# Mutating a helical minibinder against a PilZ domain protein

The starting design is a 70-residue minibinder that lays two helices against a PilZ domain-containing protein from Spirochaeta thermophila. Structures and binding effects throughout come from computational prediction, and none has been measured.

Target: MSEEARVADGRERRRFPRVSLELKVGYELAHWKEDDPAAVHHPVYVRTRDVSLGGVGLADVIHIDRHAFHQLLTGKRKVRLEIHLPGREEPLYCFARLVWGHEPEGDVVRRAGFAFIDVSPLFFHELSSFIEAHLSGKASHGERQGSGE

Starting design: QSEVERRMPRFKDFFEKRLARLEARRERAEEAGDEEEAERLEEEKRLLEKSKELMMRIFERALREEEAEQ

Co-folded model of the target and the binder:
């Protein structure tokens, strides 16, 4: 196949349906020994293409050099995610691992999927509440601005 | 059988396993006499149960949207 160099698609491992949702996300490389996803760092910001309760699909220009990409792909590194939910002052923080991605072009990856690592019940509650409200507003609202988003 | 019903067991299994782990931790905290930890874990269980309920609604809606997109 002409695309053998591409990372395998991770869709078959998903437990959670994906929702088309554009969120602002900060990402940053992390070492596996790090255990505080909320520690102050200098993340790079991108937007999601889709979100699930198990992970996010990042799109557009993702700045990850080829060496870092291979470390993520082989599971030697993880990322810190800073997930901004409209309507919340504080972002959600977590670590995540790369599960799929397009091959880098220089220091840029066009799409990549990340799965959350060891997130708390509070994280699940906040994210699920946001997604549910988004879907409810989309289905019932249509053309009016929602409840403060 | 609907698509939602076919995939629902995986959702339930995911949450049931996590809830069981929290319950085991809560029981250990009670046996150790750590009432604050036991109460904290009970609250985490409650949050996860609420997340399960919300996720079942999200799952159903997302599957219906996938079917509508054809």

The binder's first helix sets F11 and F14 against the target loop around F16. Its second helix follows the helical target surface from P121 to S136 and also reaches target P17. Each step mutates the parent sequence, meaning the best design so far, and is compared with it.

## Step 1: R61I/A62F

In the second helix, binder R61 forms a salt bridge with target E132, hydrogen-bonds to S136 and touches L135. Binder A62 touches target P17. What do two nonpolar replacements do?

Result: Predicted binding is improved, and both mutations are kept. I61 retains only target L135, while F62 spans target P17, V19 and L135. Binder R7 also gains a hydrogen bond to the target R14 backbone. Broader nonpolar contact may outweigh the lost polar bonds.

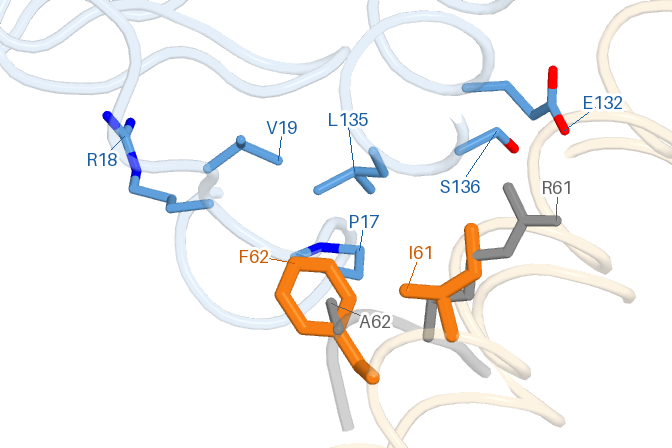
R61I/A62F near target P17, V19, E132 and L135, with old side chains gray, new ones orange and target residues blue. The close-ups each come from a single predicted structure, whose polar contacts are dashed; the description keeps to bonds found in a majority of the models.

## Step 2: S51L/F59L

Binder S51 lies against target F124 and hydrogen-bonds to the H125 backbone, while binder F59 rests on target P17. Does leucine suit both sites?

Result: The pair is strongly disfavored by the calculation and is dropped. No reliable placement emerges. Leucine may crowd position 51 and cannot make serine's side-chain bond, though F59L could contribute.

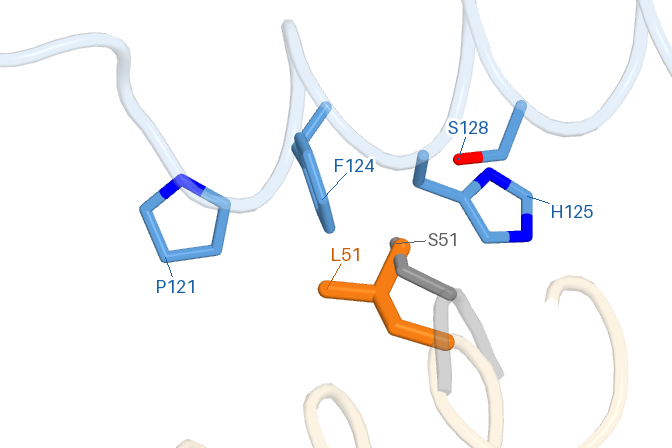
S51L beside target F124 and H125.

## Step 3: L47M/I58V

Binder L47 touches target P121, L122 and H125; binder I58 meets target P17, I131, E132 and L135. How much do their shapes matter?

Result: Predicted binding is essentially unchanged, so the parent sequence stays. V58 keeps the same partners, M47 loses target H125, and binder M55 loses target F16. Both sites seem to tolerate modest nonpolar changes.

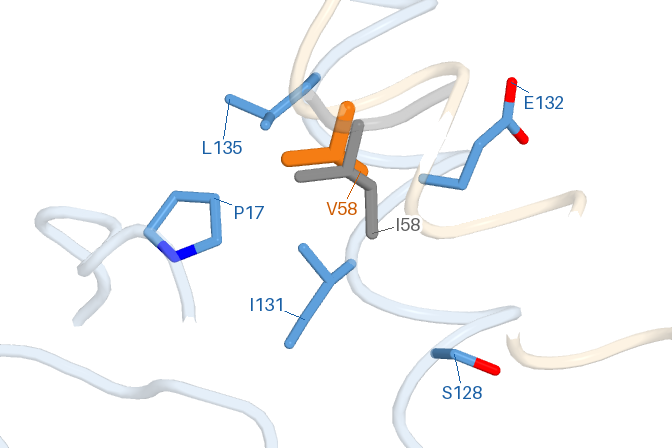
I58V among target P17, I131, E132 and L135.

## Step 4: F14Y/L47F

Binder F14 sits against target R15, F16 and F124, and binder L47 against target P121, L122 and H125. What follows from adding a hydroxyl to one and a ring to the other?

Result: This variant scores below the parent sequence and is set aside. Both residues keep their partners, so the contacts do not explain the decline.

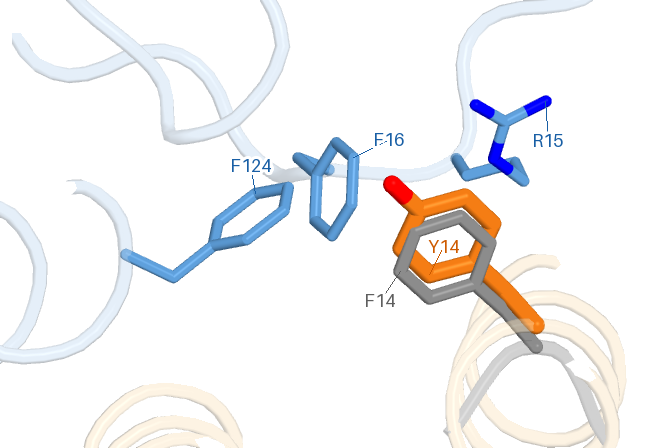
F14Y with target R15, F16 and F124.

## Step 5: S51D

Binder S51 touches target F124 and bonds to the H125 backbone. Can aspartate fill that role?

Result: Predicted binding is greatly reduced, and serine stays. The binder has no dependable position on the target. Aspartate probably brings a poorly accommodated charge into a tight space, and it cannot donate a hydrogen bond as a hydroxyl can.

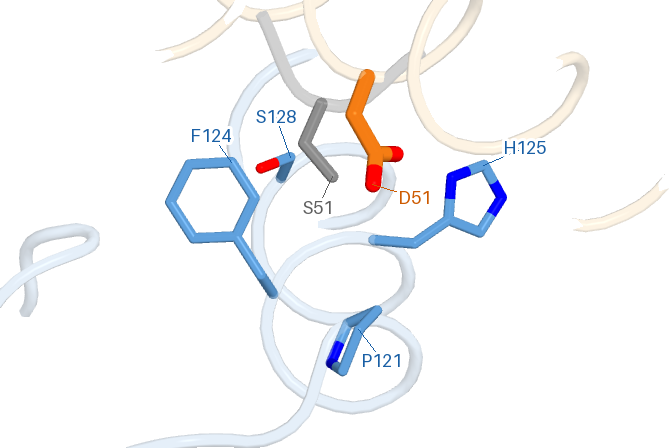
S51D near target F124, H125 and S128.

## Step 6: F11M/E44V

Binder F11 contacts target F16, and binder E44 contacts target P121. How do methionine and valine compare?

Result: The variant is predicted to bind worse and is discarded. M11 touches target R15 as well as F16, and V44 still meets target P121. Losing the contact between aromatic rings may be costly, but neither mutation is tested alone.

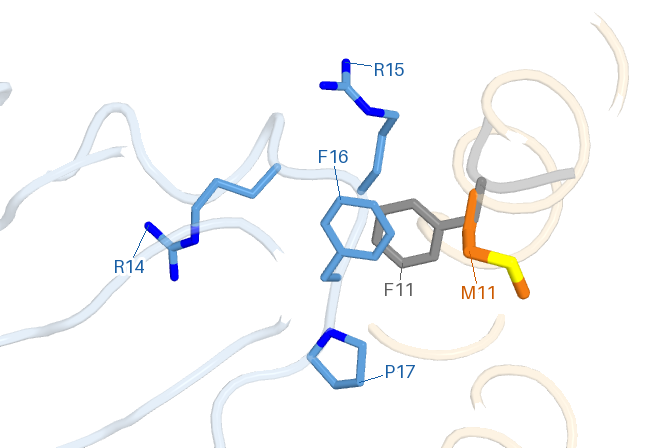
F11M beside the target loop from R14 to P17.

## Step 7: R7Q/F59Y

Binder R7 touches target R14 and hydrogen-bonds to its backbone, while binder F59 lies on target P17. What happens when one loses its charge and the other gains a hydroxyl?

Result: The pair is predicted to boost binding and joins the parent sequence. Q7 touches target R14 without the bond. Y59 keeps target P17 and hydrogen-bonds to the R15 backbone. That bond may help, as may less positive charge near an arginine-rich loop.

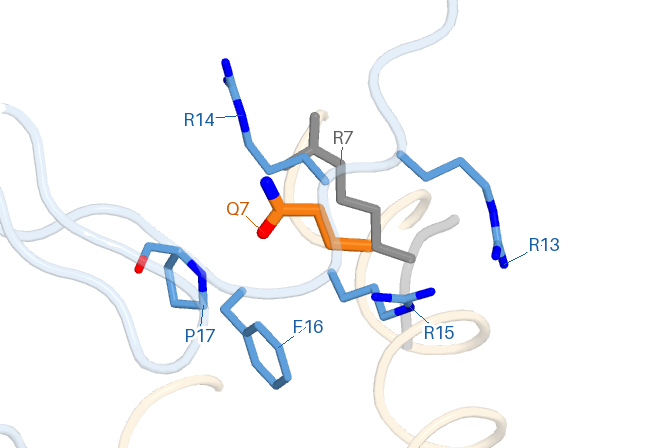
R7Q near target R13, R14 and R15.

## Step 8: F14W/S51H

Binder F14 meets target R15, F16 and F124. Binder S51 also meets target F124 and bonds to the H125 backbone. Is there room to enlarge both?

Result: The variant scores far below the parent sequence and is rejected. Its placement is uncertain. Crowding around target F124 is plausible, from either mutation or both.

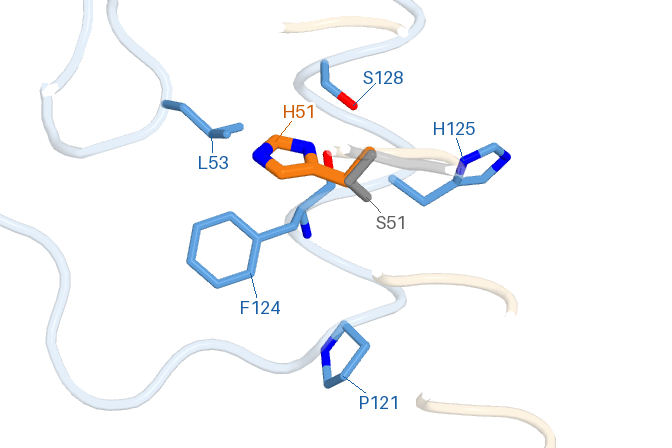
S51H, laid onto the earlier design's pose, near target F124 and H125.

## Step 9: F11I/S51V

Binder F11 leans on target F16, while binder S51 engages target F124 and the H125 backbone. How do branched nonpolar side chains fare?

Result: Predicted binding is reduced, and neither mutation is kept. I11 touches target R15 and F16; V51 touches target F124 and H125 without the hydrogen bond. Binder F15 loses target L53, and binder R18 loses its bond to the target V119 backbone, suggesting a shift in how the helices sit.

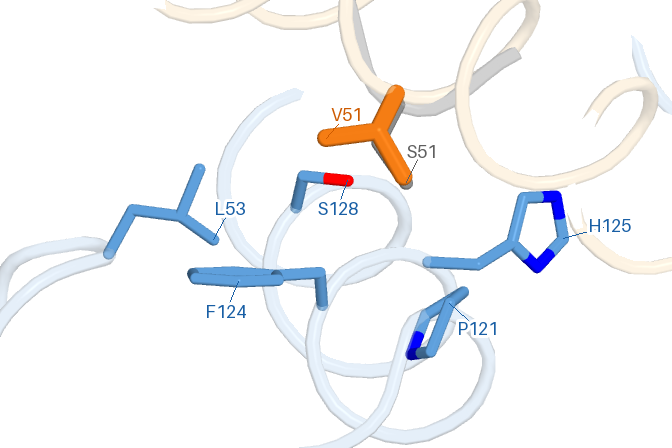
S51V among target L53, F124 and H125.

## Step 10: F14W/L48V

Binder F14 contacts target R15, F16 and F124, and binder L48 contacts target P121 and F124. Can one grow while the other shrinks?

Result: The pair is predicted to diminish binding sharply and is dropped. W14 keeps the same partners, but V48 no longer reaches target F124, and binder F15 loses target L53. The larger ring may displace its neighbors, or valine may leave a gap.

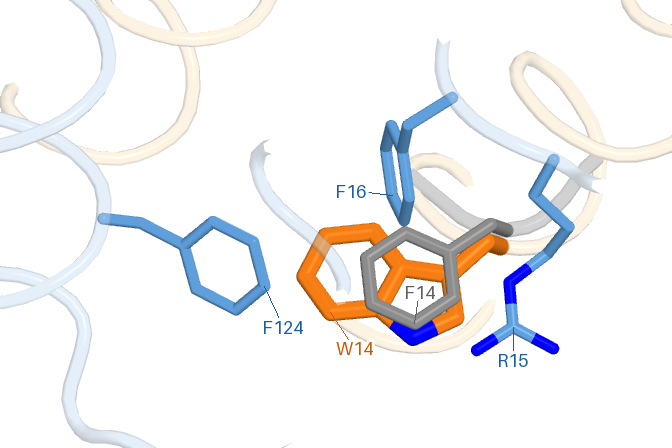
F14W against target R15, F16 and F124.

## Step 11: L54H

Binder L54, in the second helix, lies over target S128, S129 and E132. What does histidine do here?

Result: L54H is favored by the calculation and carried forward. H54 keeps both serine contacts and hydrogen-bonds to target E132, which also gains contact with binder R57. A polar ring likely matches this polar patch better than leucine does.

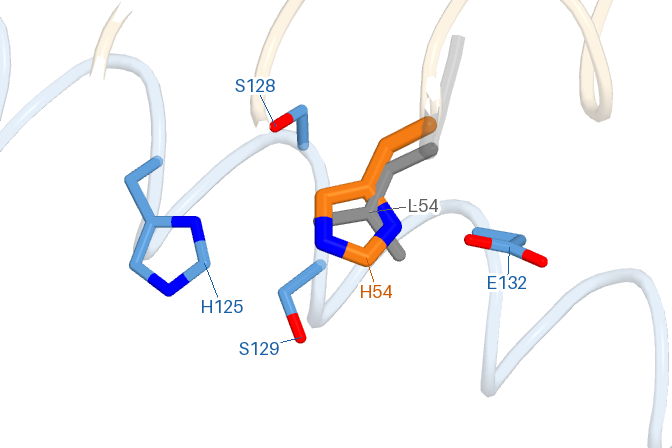
L54H over target S128, S129 and E132.

## Step 12: L47R/I58V

Binder L47 covers target P121, L122 and H125, and binder I58 covers target I131, E132 and L135. What if the first becomes charged and the second shorter?

Result: This variant is predicted to bind far worse, so the parent sequence stands. No trustworthy complex emerges. Since I58V is tolerated in step 3, arginine on a largely nonpolar patch is the likelier cause.

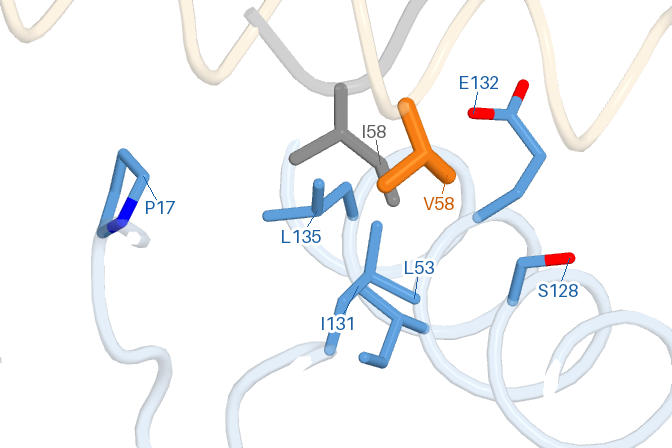
I58V near target I131, E132 and L135.

## Step 13: S51Y/M55Y

Binder S51 sits at target F124 and H125. One turn along, binder M55 reaches target F16, P17, L53 and S128. Do two tyrosines fit?

Result: The calculation strongly disfavors the pair, which is discarded. The binder cannot be placed with confidence. The rings may overfill the center of the interface, though their separate effects are unknown.

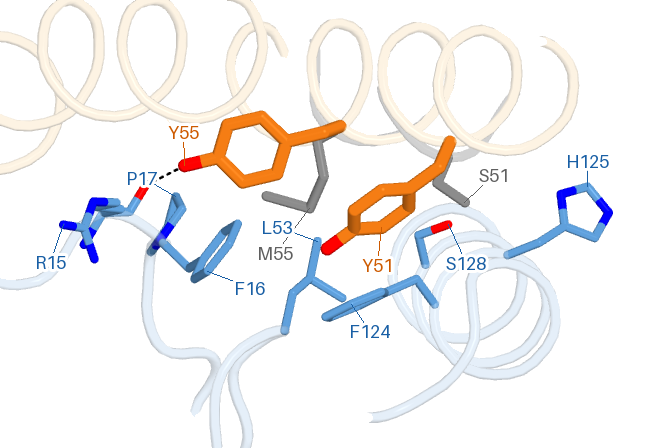
S51Y/M55Y amid target F16, L53, F124 and H125.

## Step 14: R6K

Binder R6, in the first helix, has no lasting contact with the target. Does lysine make a difference?

Result: The variant scores about level with the parent sequence and is not adopted. K6 likewise has no steady partner and preserves the charge. A salt bridge from binder E3 to target R14 disappears at little apparent cost.

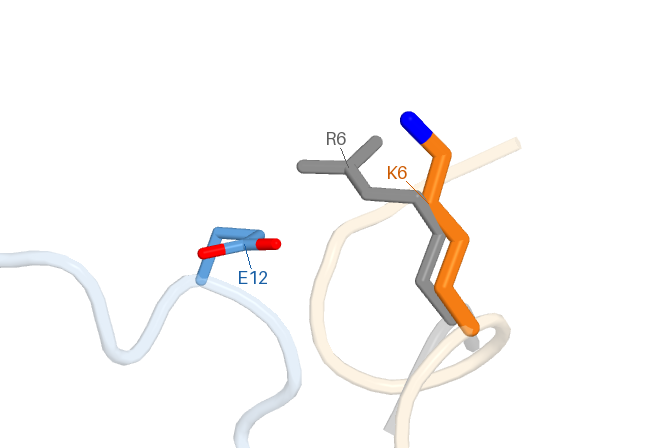
R6K with target E12.

## Step 15: L47T/F62V

Binder L47 touches target P121, L122 and H125, while binder F62 spans target P17, V19 and L135. What comes of shrinking both?

Result: Predicted binding is about unchanged, and the parent sequence remains. T47 loses target L122, V62 keeps only target P17, and binder E3 loses its salt bridge. Binder I58 gains target S128, but the contacts do not clearly explain the tolerance.

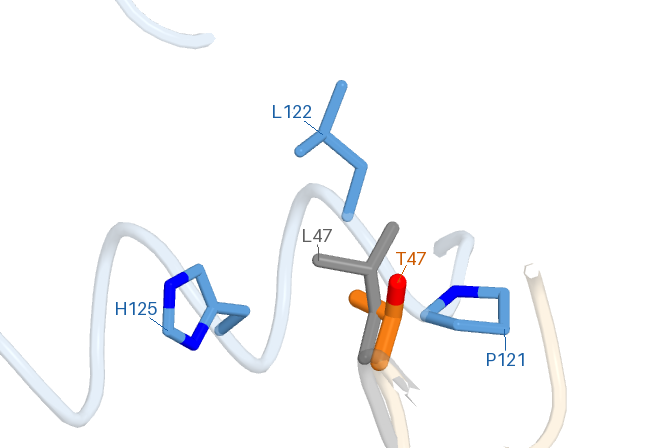
L47T beside target P121, L122 and H125.

## Step 16: E44M/R57D

Binder E44 touches target P121, and binder R57 forms a salt bridge with target E132. What is the effect of removing one charge and reversing the other?

Result: Predicted binding is severely reduced, and both mutations are rejected. The modelled arrangement is unreliable. Repulsion between binder D57 and target E132 is a likely reason, although E44M may contribute.

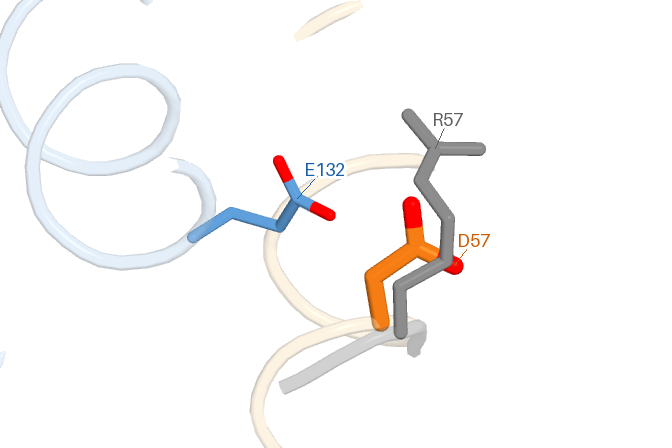
R57D with target E132.

## Step 17: F14Y

Binder F14 rests against target R15, F16 and F124. How does tyrosine behave on its own?

Result: It is neither favored nor disfavored to any clear degree, so phenylalanine stays. Y14 keeps the same partners, suggesting room for the hydroxyl. This points toward L47F as the liability in step 4, although the parent sequence has since changed.

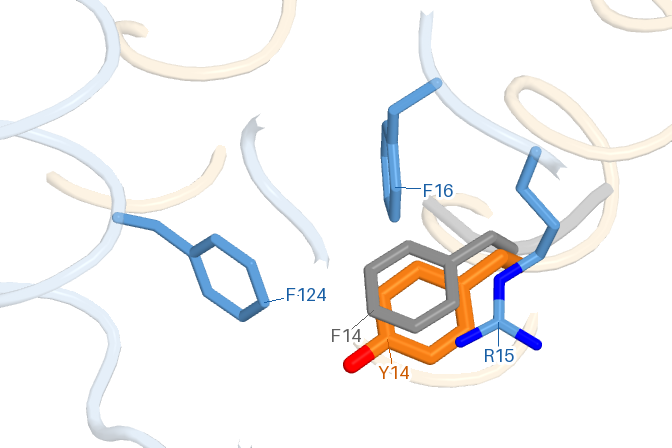
F14Y beside target R15, F16 and F124.

## Step 18: F11Y/F14E

Binder F11 touches target F16, and binder F14 links target R15 and F16 with F124. What do tyrosine and glutamate bring?

Result: The variant scores far below the parent sequence and is dropped. Y11 touches target R14, R15 and F16 and bonds to the R15 backbone, but E14 holds no steady contact. Binder R10, F15 and M55 also lose contacts. Removing the ring at position 14 probably outweighs anything Y11 adds.

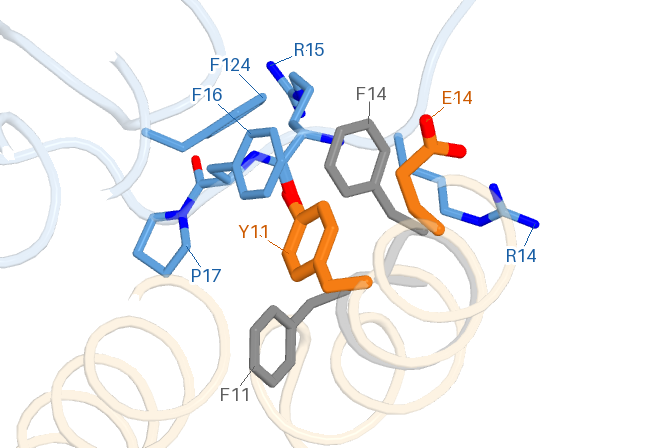
F11Y/F14E near target R14, R15, F16 and F124.

## Step 19: V4L/Y59F

Binder V4 has no steady target partner. Binder Y59 touches target P17 and bonds to the R15 backbone. What happens when the first lengthens and the second loses its hydroxyl?

Result: The variant is predicted to bind better, and both mutations are kept. L4 and F59 both touch target P17, and binder Q7 gains target R15. The tyrosine's bond and binder E3's salt bridge are lost. Added nonpolar cover for the proline may more than compensate.

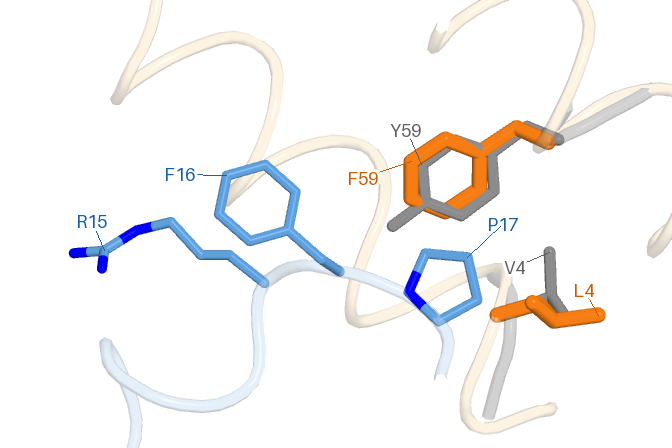
V4L/Y59F around target R15, F16 and P17.

## What this target wants from a binder

The best design carries V4L/R7Q/L54H/R61I/A62F. It is predicted to bind far better than the start, with a confidently modelled interface.

Final design: QSELERQMPRFKDFFEKRLARLEARRERAEEAGDEEEAERLEEEKRLLEKSKEHMMRIFEIFLREEEAEQ

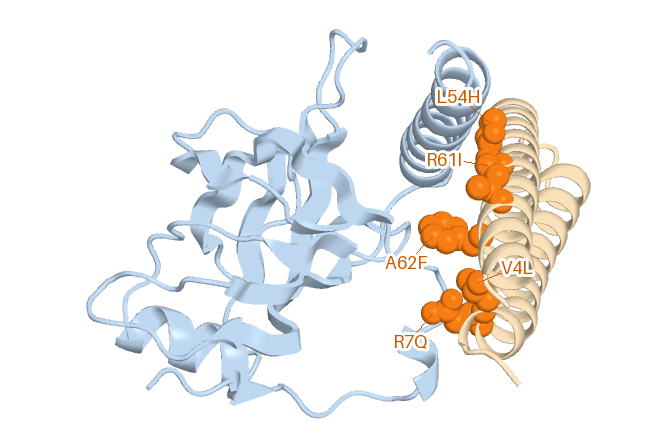
The final complex, with the target pale blue, the binder pale orange and side chains that differ from the start as orange spheres.

The predictions favor a nonpolar core, with binder F11, F14, F15, L48 and M55 covering target F16, L53 and F124. Position 14 accepts phenylalanine or tyrosine. Around target P17 and L135, they favor nonpolar side chains at binder positions 4, 58, 59, 61 and 62, although neither a ring at 62 nor a hydroxyl at 59 appears essential.

Along the target's helical face, the favored pattern is a medium-sized, uncharged residue at binder position 47, a small serine at 51, and binder H54 and R57 as polar partners for target E132.

Above all, the predictions argue against replacing binder S51, since every variant that does so scores lower. With less certainty, because the mutations come in pairs, they also discourage tryptophan or glutamate at binder position 14, loss of the ring at 11, arginine or phenylalanine at 47, and a negative charge at 57.